The target here is a zinc ribbon domain-containing protein from Duganella guangzhouensis, and the binder is a nanobody, a single antibody domain that grips mainly through three loops, CDR1 to CDR3. Every pose and every ranking below comes from structure prediction; nothing has been measured. Numbering simply runs sequentially along each chain shown.

Target sequence: MRKCPSCAEVVKAEAVVCRFCQRELPAIEAPVKTQAQYEEEMLILMDKYSIFFDGFNYFYKKEKFPTFAAALEQAKAA
Starting nanobody: DVQLQASGGGSVQAGGSLRLSCVASQNILTIFQMGWYRQVPGSQRERVALIRRDETNYAGSVEGRFTISRDNAKNSIYLQMNNLKPEDSAVYYCRAFTRRDYWGQGTQVTVSS

In its predicted pose, the starting nanobody sits over a helix end and the loop after it, target residues Leu43 to Asp54, with Phe59 and Lys62 at the edge. Target Phe52 is the greasy centre, touched by binder Gln33, Leu50, Arg52, Glu55 and Asn57. Around it lie charges: binder Arg52 and Arg53 pair with target Asp47, and binder Glu63 pairs with target Lys62. Binder Phe32 and Phe97 add aromatic contacts, while Tyr37, Arg47 and Arg95 gather at target Asp54. This design is the first current lead.

The first mutant puts leucine in place of Phe32, in CDR1. Scored, its verdict is a predicted loss, so the lead stays. Phe32 rests against target Leu43 and Met46, and with leucine the model finds no placement it trusts. Leucine is still greasy, but it is smaller and has no aromatic ring, which probably leaves that patch less well covered.

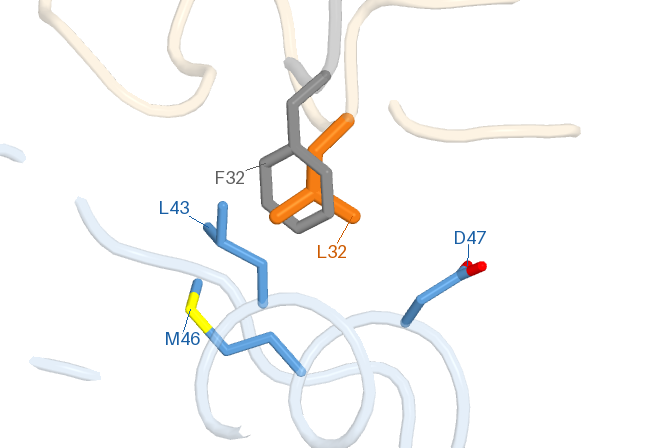
Leucine in place of binder Phe32, with the old side chain in gray, the new one in orange and target Leu43, Met46 and Asp47 in blue. In every panel, a dashed line is a polar contact in that particular model; the description keeps to bonds found in a majority of the models.

Let's talk about glutamate in place of Arg99, in CDR3. It is predicted to hurt binding to the target, and the lead is unchanged. Arg99 only grazes target Ala36, so little contact is at stake, yet the mutant has no reliable pose. The nearby target helix carries several glutamates, so a new negative charge may be repelled.

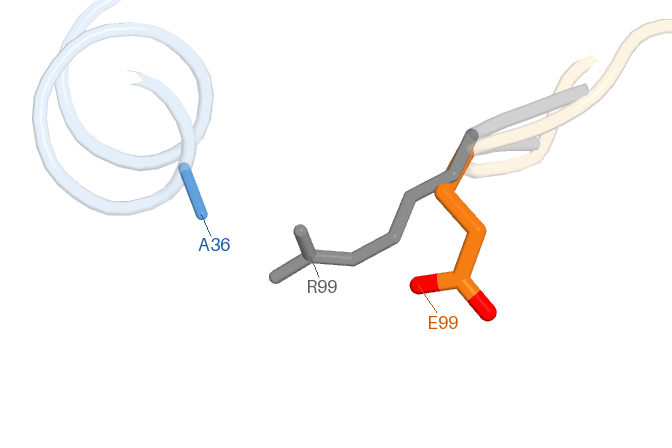
Glutamate in place of binder Arg99, near target Ala36.

Next comes phenylalanine in place of Glu55, in CDR2. Binding with this mutation is predicted to worsen, and the lead stands. Glu55 hydrogen-bonds to target Ser50 and lies against target Phe52, though its charge sits uncomfortably near target Asp47. Phenylalanine removes that clash of like charges but also the acidic group that can bond to the serine, which may be why the pose dissolves.

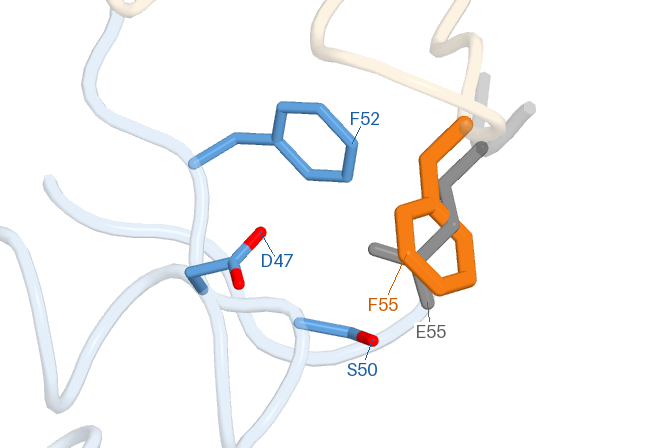
Phenylalanine in place of binder Glu55, near target Asp47, Ser50 and Phe52.

The next mutant carries three mutations: leucine in place of Phe32, tyrosine in place of Leu50 and tyrosine in place of Phe97. Under this trio, the interface is predicted to become weaker, and the lead remains. Leu50 touches target Phe52, and Phe97 touches target Phe53; no contact survives with confidence. The leucine was already predicted to hurt by itself, so the two tyrosines can't be judged separately here.

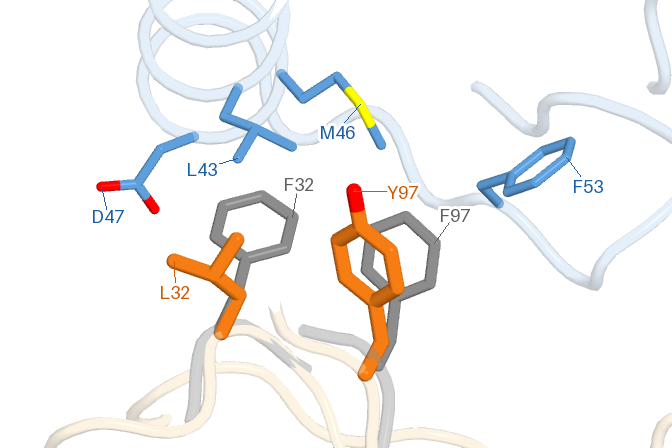
Leucine in place of binder Phe32 and tyrosine in place of binder Phe97, laid onto the earlier design's pose, near target Leu43, Met46, Asp47 and Phe53.

Now tryptophan in place of Arg52, in CDR2. Scored, the verdict is a predicted loss; the lead is kept. Arg52 does several jobs: it forms a salt bridge with target Asp47, hydrogen-bonds to the backbone of target Met46 and Ile51, and lies against target Phe52. Tryptophan could offer a broad greasy surface, but it has no positive charge to answer the aspartate, a likely reason the pose is lost.

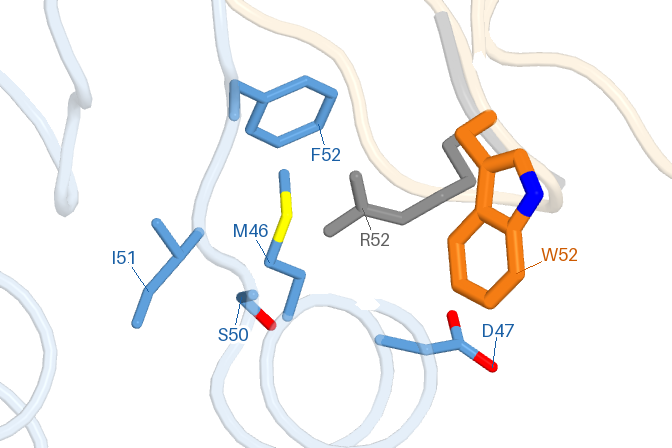
Tryptophan in place of binder Arg52, laid onto the earlier design's pose, near target Met46, Asp47, Ser50, Ile51 and Phe52.

Let's talk about isoleucine in place of Leu50, also in CDR2. It is predicted to hurt binding to the target, so the lead carries on. The two side chains have the same size and greasiness and differ only in where they branch. Leu50 lies against target Phe52, and that contact may be sensitive to shape, but the contacts alone don't settle it.

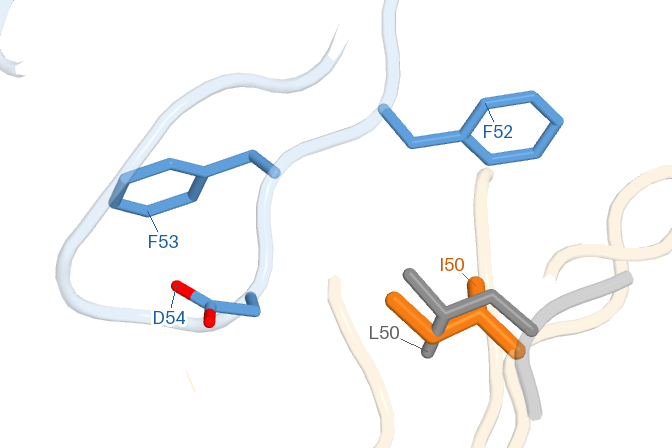
Isoleucine in place of binder Leu50, near target Phe52, Phe53 and Asp54.

Tyrosine in place of Asn57, at the far end of CDR2, follows. Binding with it is predicted to worsen, and the lead doesn't move. Asn57 touches target Phe52 and hydrogen-bonds to the backbone of target Lys61. Tyrosine brings an aromatic ring, but it is much bulkier and may not fit, since no dependable pose emerges.

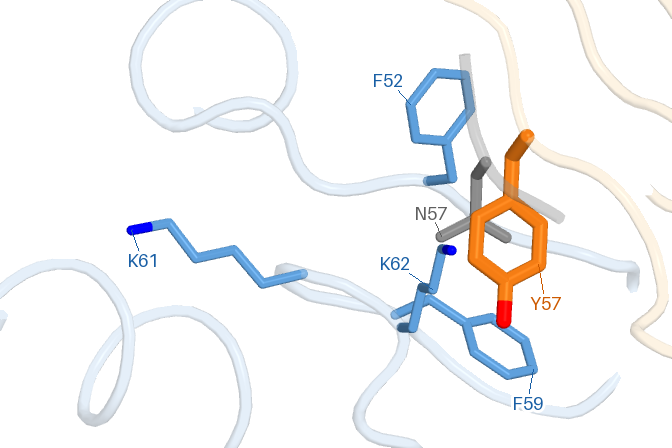
Tyrosine in place of binder Asn57, near target Phe52, Phe59, Lys61 and Lys62.

Another triple mutant has asparagine in place of Phe32, leucine in place of Asn57 and glutamine in place of Arg95. Under these mutations, the interface is predicted to become stronger, and this mutant becomes the current lead. Asn32 gives up the greasy contacts for a hydrogen bond to target Asp47. Leu57 covers target Phe52, Phe59 and the Lys62 side chain, while Gln95 has no steady partner. Elsewhere, Arg47 gains a salt bridge with target Asp54, and Arg53 loses its own with target Asp47. Greasy cover from Leu57 may help, but the three mutations arrive together, so none earns the credit alone.

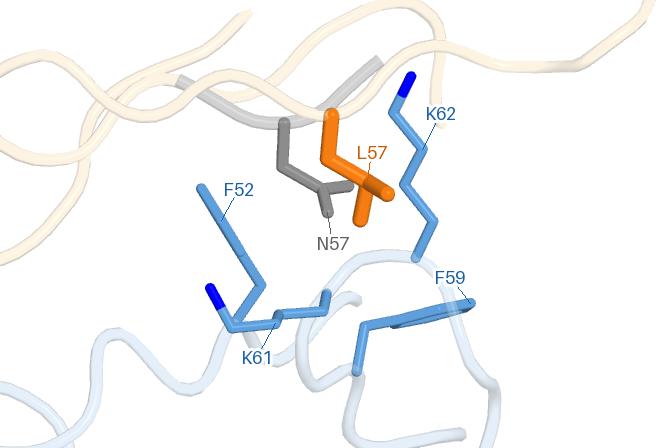
Leucine in place of binder Asn57, near target Phe52, Phe59, Lys61 and Lys62.

On this new lead, leucine takes the place of Arg52. Scored, the verdict is a large predicted loss, and the lead holds its place. Arg52 now touches target Met46, Ser50, Ile51 and Phe52, and keeps both its salt bridge with target Asp47 and a hydrogen bond to the backbone of target Ile51. Leucine can supply grease but no charge, which probably leaves the aspartate unanswered.

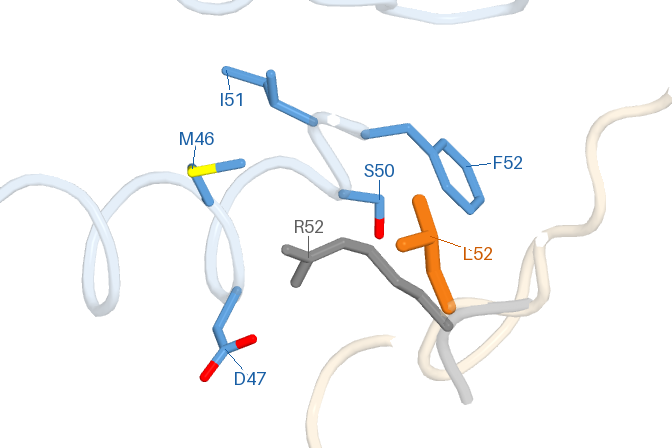
Leucine in place of binder Arg52, laid onto the earlier design's pose, near target Met46, Asp47, Ser50, Ile51 and Phe52.

Let's talk about aspartate in place of Glu55. It is predicted to help binding to the target, and it joins the current lead. In the previous lead, Glu55 only rests against target Phe52; Asp55 keeps that contact and hydrogen-bonds to target Ser50. The acidic group is the same but the side chain is shorter, which may suit the serine better.

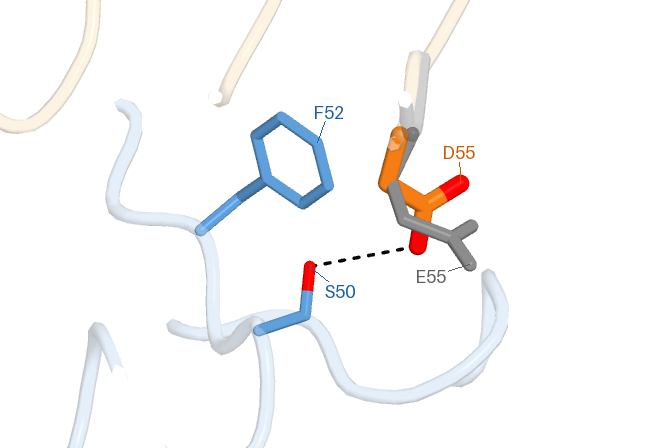
Aspartate in place of binder Glu55, near target Ser50 and Phe52.

Leucine in place of Asp55 tests the same position again. Binding with it is predicted to worsen, so aspartate stays. The pose survives this time, but Leu55 merely brushes target Ser50 and Phe52, and neighbouring Arg52 loses its contact with Ser50. Leucine cannot hydrogen-bond through its side chain, a plausible cost beside a serine.

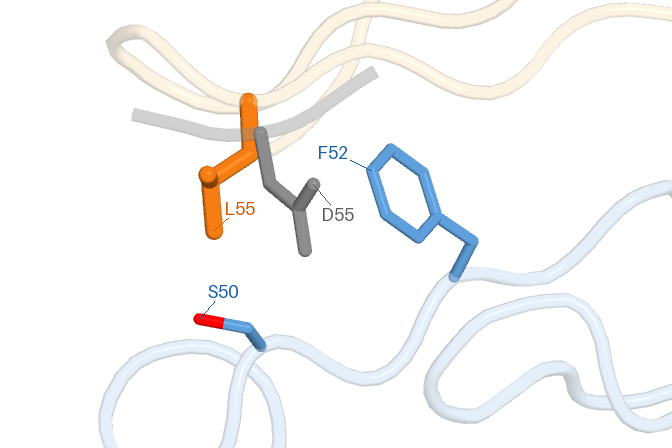
Leucine in place of binder Asp55, near target Ser50 and Phe52.

Next, tyrosine in place of Leu57. Under this mutation, the interface is predicted to become much weaker, and the lead keeps its leucine. Leu57 covers target Phe52, Phe59 and Lys62, and with tyrosine there is no trustworthy pose. Tyrosine is larger and more polar, so it may fit this greasy spot poorly, as it seemed to when it replaced the original asparagine.

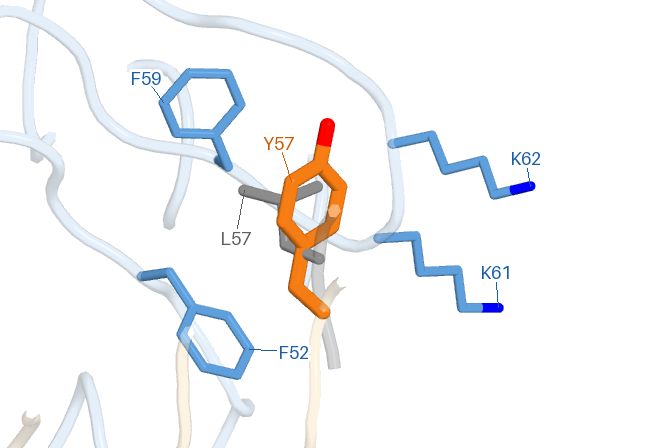
Tyrosine in place of binder Leu57, near target Phe52, Phe59, Lys61 and Lys62.

Asparagine in place of Gln33, in CDR1, is a small change on paper. Scored, the verdict is a large predicted loss, and the lead is untouched. Gln33 lies against target Phe52 and hydrogen-bonds to the backbone of target Phe53. Asparagine has the same polar group on a shorter side chain, so it probably can't reach both.

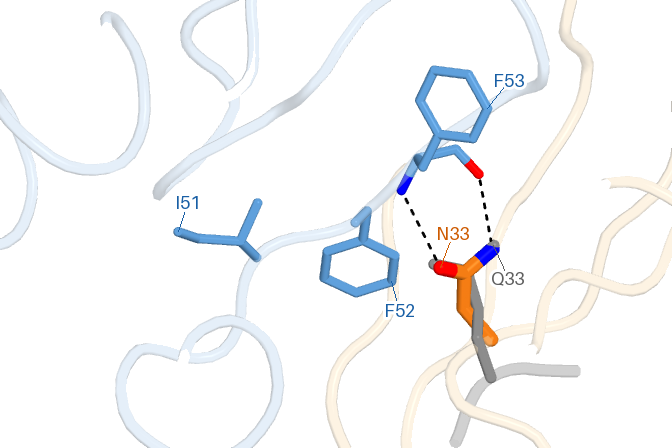
Asparagine in place of binder Gln33, near target Ile51, Phe52 and Phe53.

Three mutations come next: phenylalanine in place of Asn32, histidine in place of Ile51 and alanine in place of Thr56. Let's talk about the trio: it is predicted to hurt binding to the target badly, and the lead stays. Phenylalanine restores the starting residue but gives up the hydrogen bond to target Asp47. Binder Ile51 and Thr56 only graze target Phe52. Which mutation does the damage can't be told.

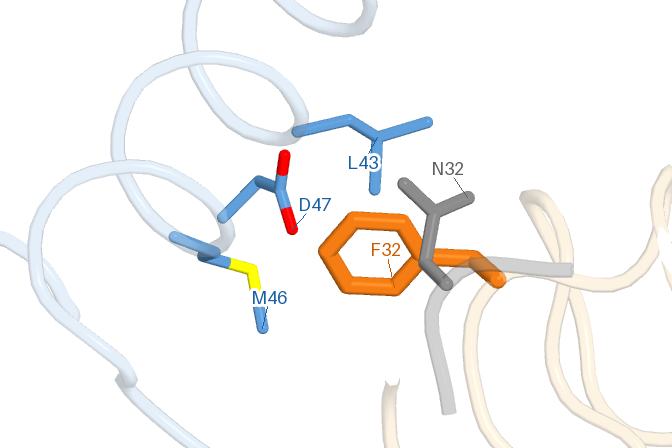
Phenylalanine in place of binder Asn32, near target Leu43, Met46 and Asp47.

Tyrosine in place of Arg52 returns to the busiest position. Binding with it is predicted to worsen greatly, and arginine remains in the lead. Tyrosine can hydrogen-bond and offers a ring, yet the model loses its pose. Like tryptophan and leucine before it, it lacks the positive charge that pairs with target Asp47.

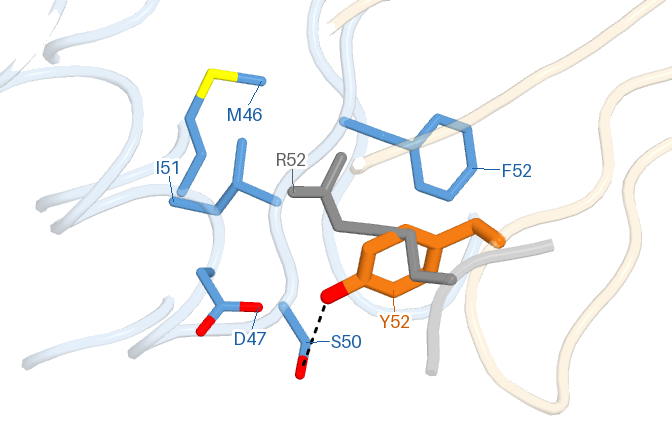
Tyrosine in place of binder Arg52, near target Met46, Asp47, Ser50, Ile51 and Phe52.

Back in CDR3, glycine takes the place of Arg99. Under this mutation, the interface is predicted to become stronger, and glycine enters the current lead. Arg99 only skims target Ala36, Glu40 and Leu43, and Gly99 touches even less, just grazing Leu43. The contacts don't explain the gain.

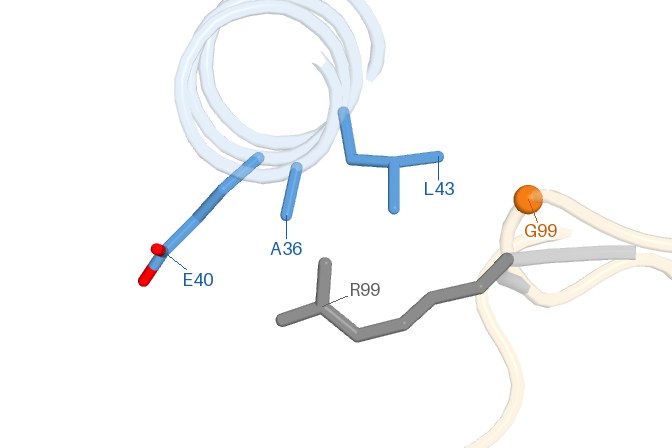
Glycine in place of binder Arg99, near target Ala36, Glu40 and Leu43.

Glutamine in place of Gly99 puts a side chain back. Scored, the verdict is a predicted loss, and glycine is kept. Gln99 skims target Glu39 and Leu43 without settling on either, so the added bulk seems to buy little, though such faint contacts can't account for the drop.

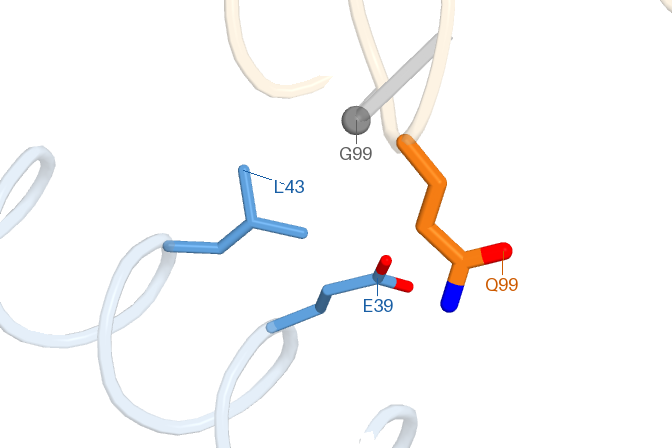
Glutamine in place of binder Gly99, near target Glu39 and Leu43.

The last mutant combines valine in place of Arg52, threonine in place of Leu57 and glutamate in place of Gly99. Let's talk about all three at once: together they are predicted to hurt binding to the target badly, and the lead is unchanged. Valine drops the charge facing target Asp47, and threonine is smaller and more polar than the leucine over target Phe52 and Phe59. The loss belongs to the set, not to any one member.

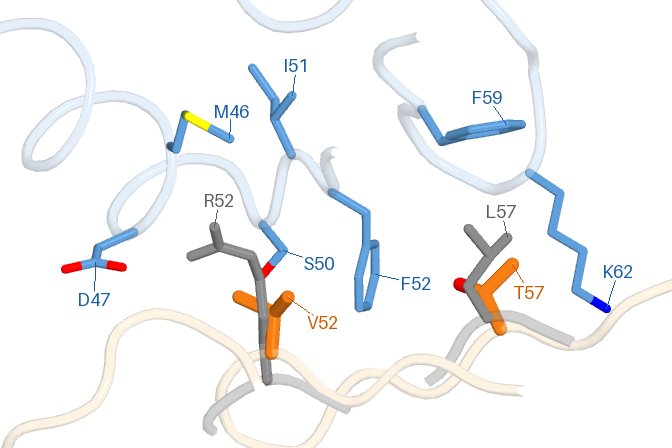
Valine in place of binder Arg52 and threonine in place of binder Leu57, laid onto the earlier design's pose, near target Met46, Asp47, Ser50, Ile51, Phe52, Phe59 and Lys62.

The overall best is therefore the lead carrying Asn32, Asp55, Leu57, Gln95 and Gly99. It is predicted to bind far better than the starting design, with moderate confidence in its interface.

Final nanobody: DVQLQASGGGSVQAGGSLRLSCVASQNILTINQMGWYRQVPGSQRERVALIRRDDTLYAGSVEGRFTISRDNAKNSIYLQMNNLKPEDSAVYYCQAFTGRDYWGQGTQVTVSS

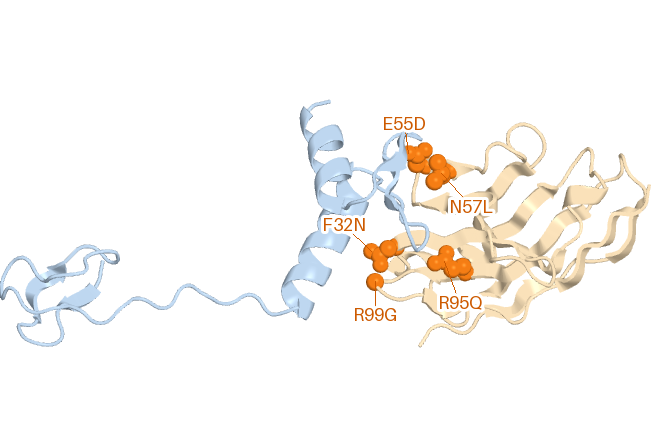
The whole final complex, with the target in pale blue, the binder in pale orange and the side chains that differ from the start as orange spheres.

What does this target want from a binder? The predictions favor an arginine at position 52, where a positive charge meets target Asp47; every uncharged replacement ranks lower, though valine was tried only in company. They favor a short acidic side chain at 55, beside target Ser50, over greasy ones. At 33 they favor glutamine, long enough to reach target Phe52 and the backbone of Phe53. Leucine suits 50, against Phe52, better than isoleucine. At 57, leucine covers Phe52 and Phe59 and outranks tyrosine, although its gain over asparagine came with other mutations. Asparagine at 32 and glutamine at 95 belong to that same winning set, so their own worth is unproven. At 99, glycine ranks above both arginine and glutamine, for reasons the contacts don't show. The things to avoid are losing the charge at 52, placing bulk at 57 and adding side chains at 99 that find no firm partner.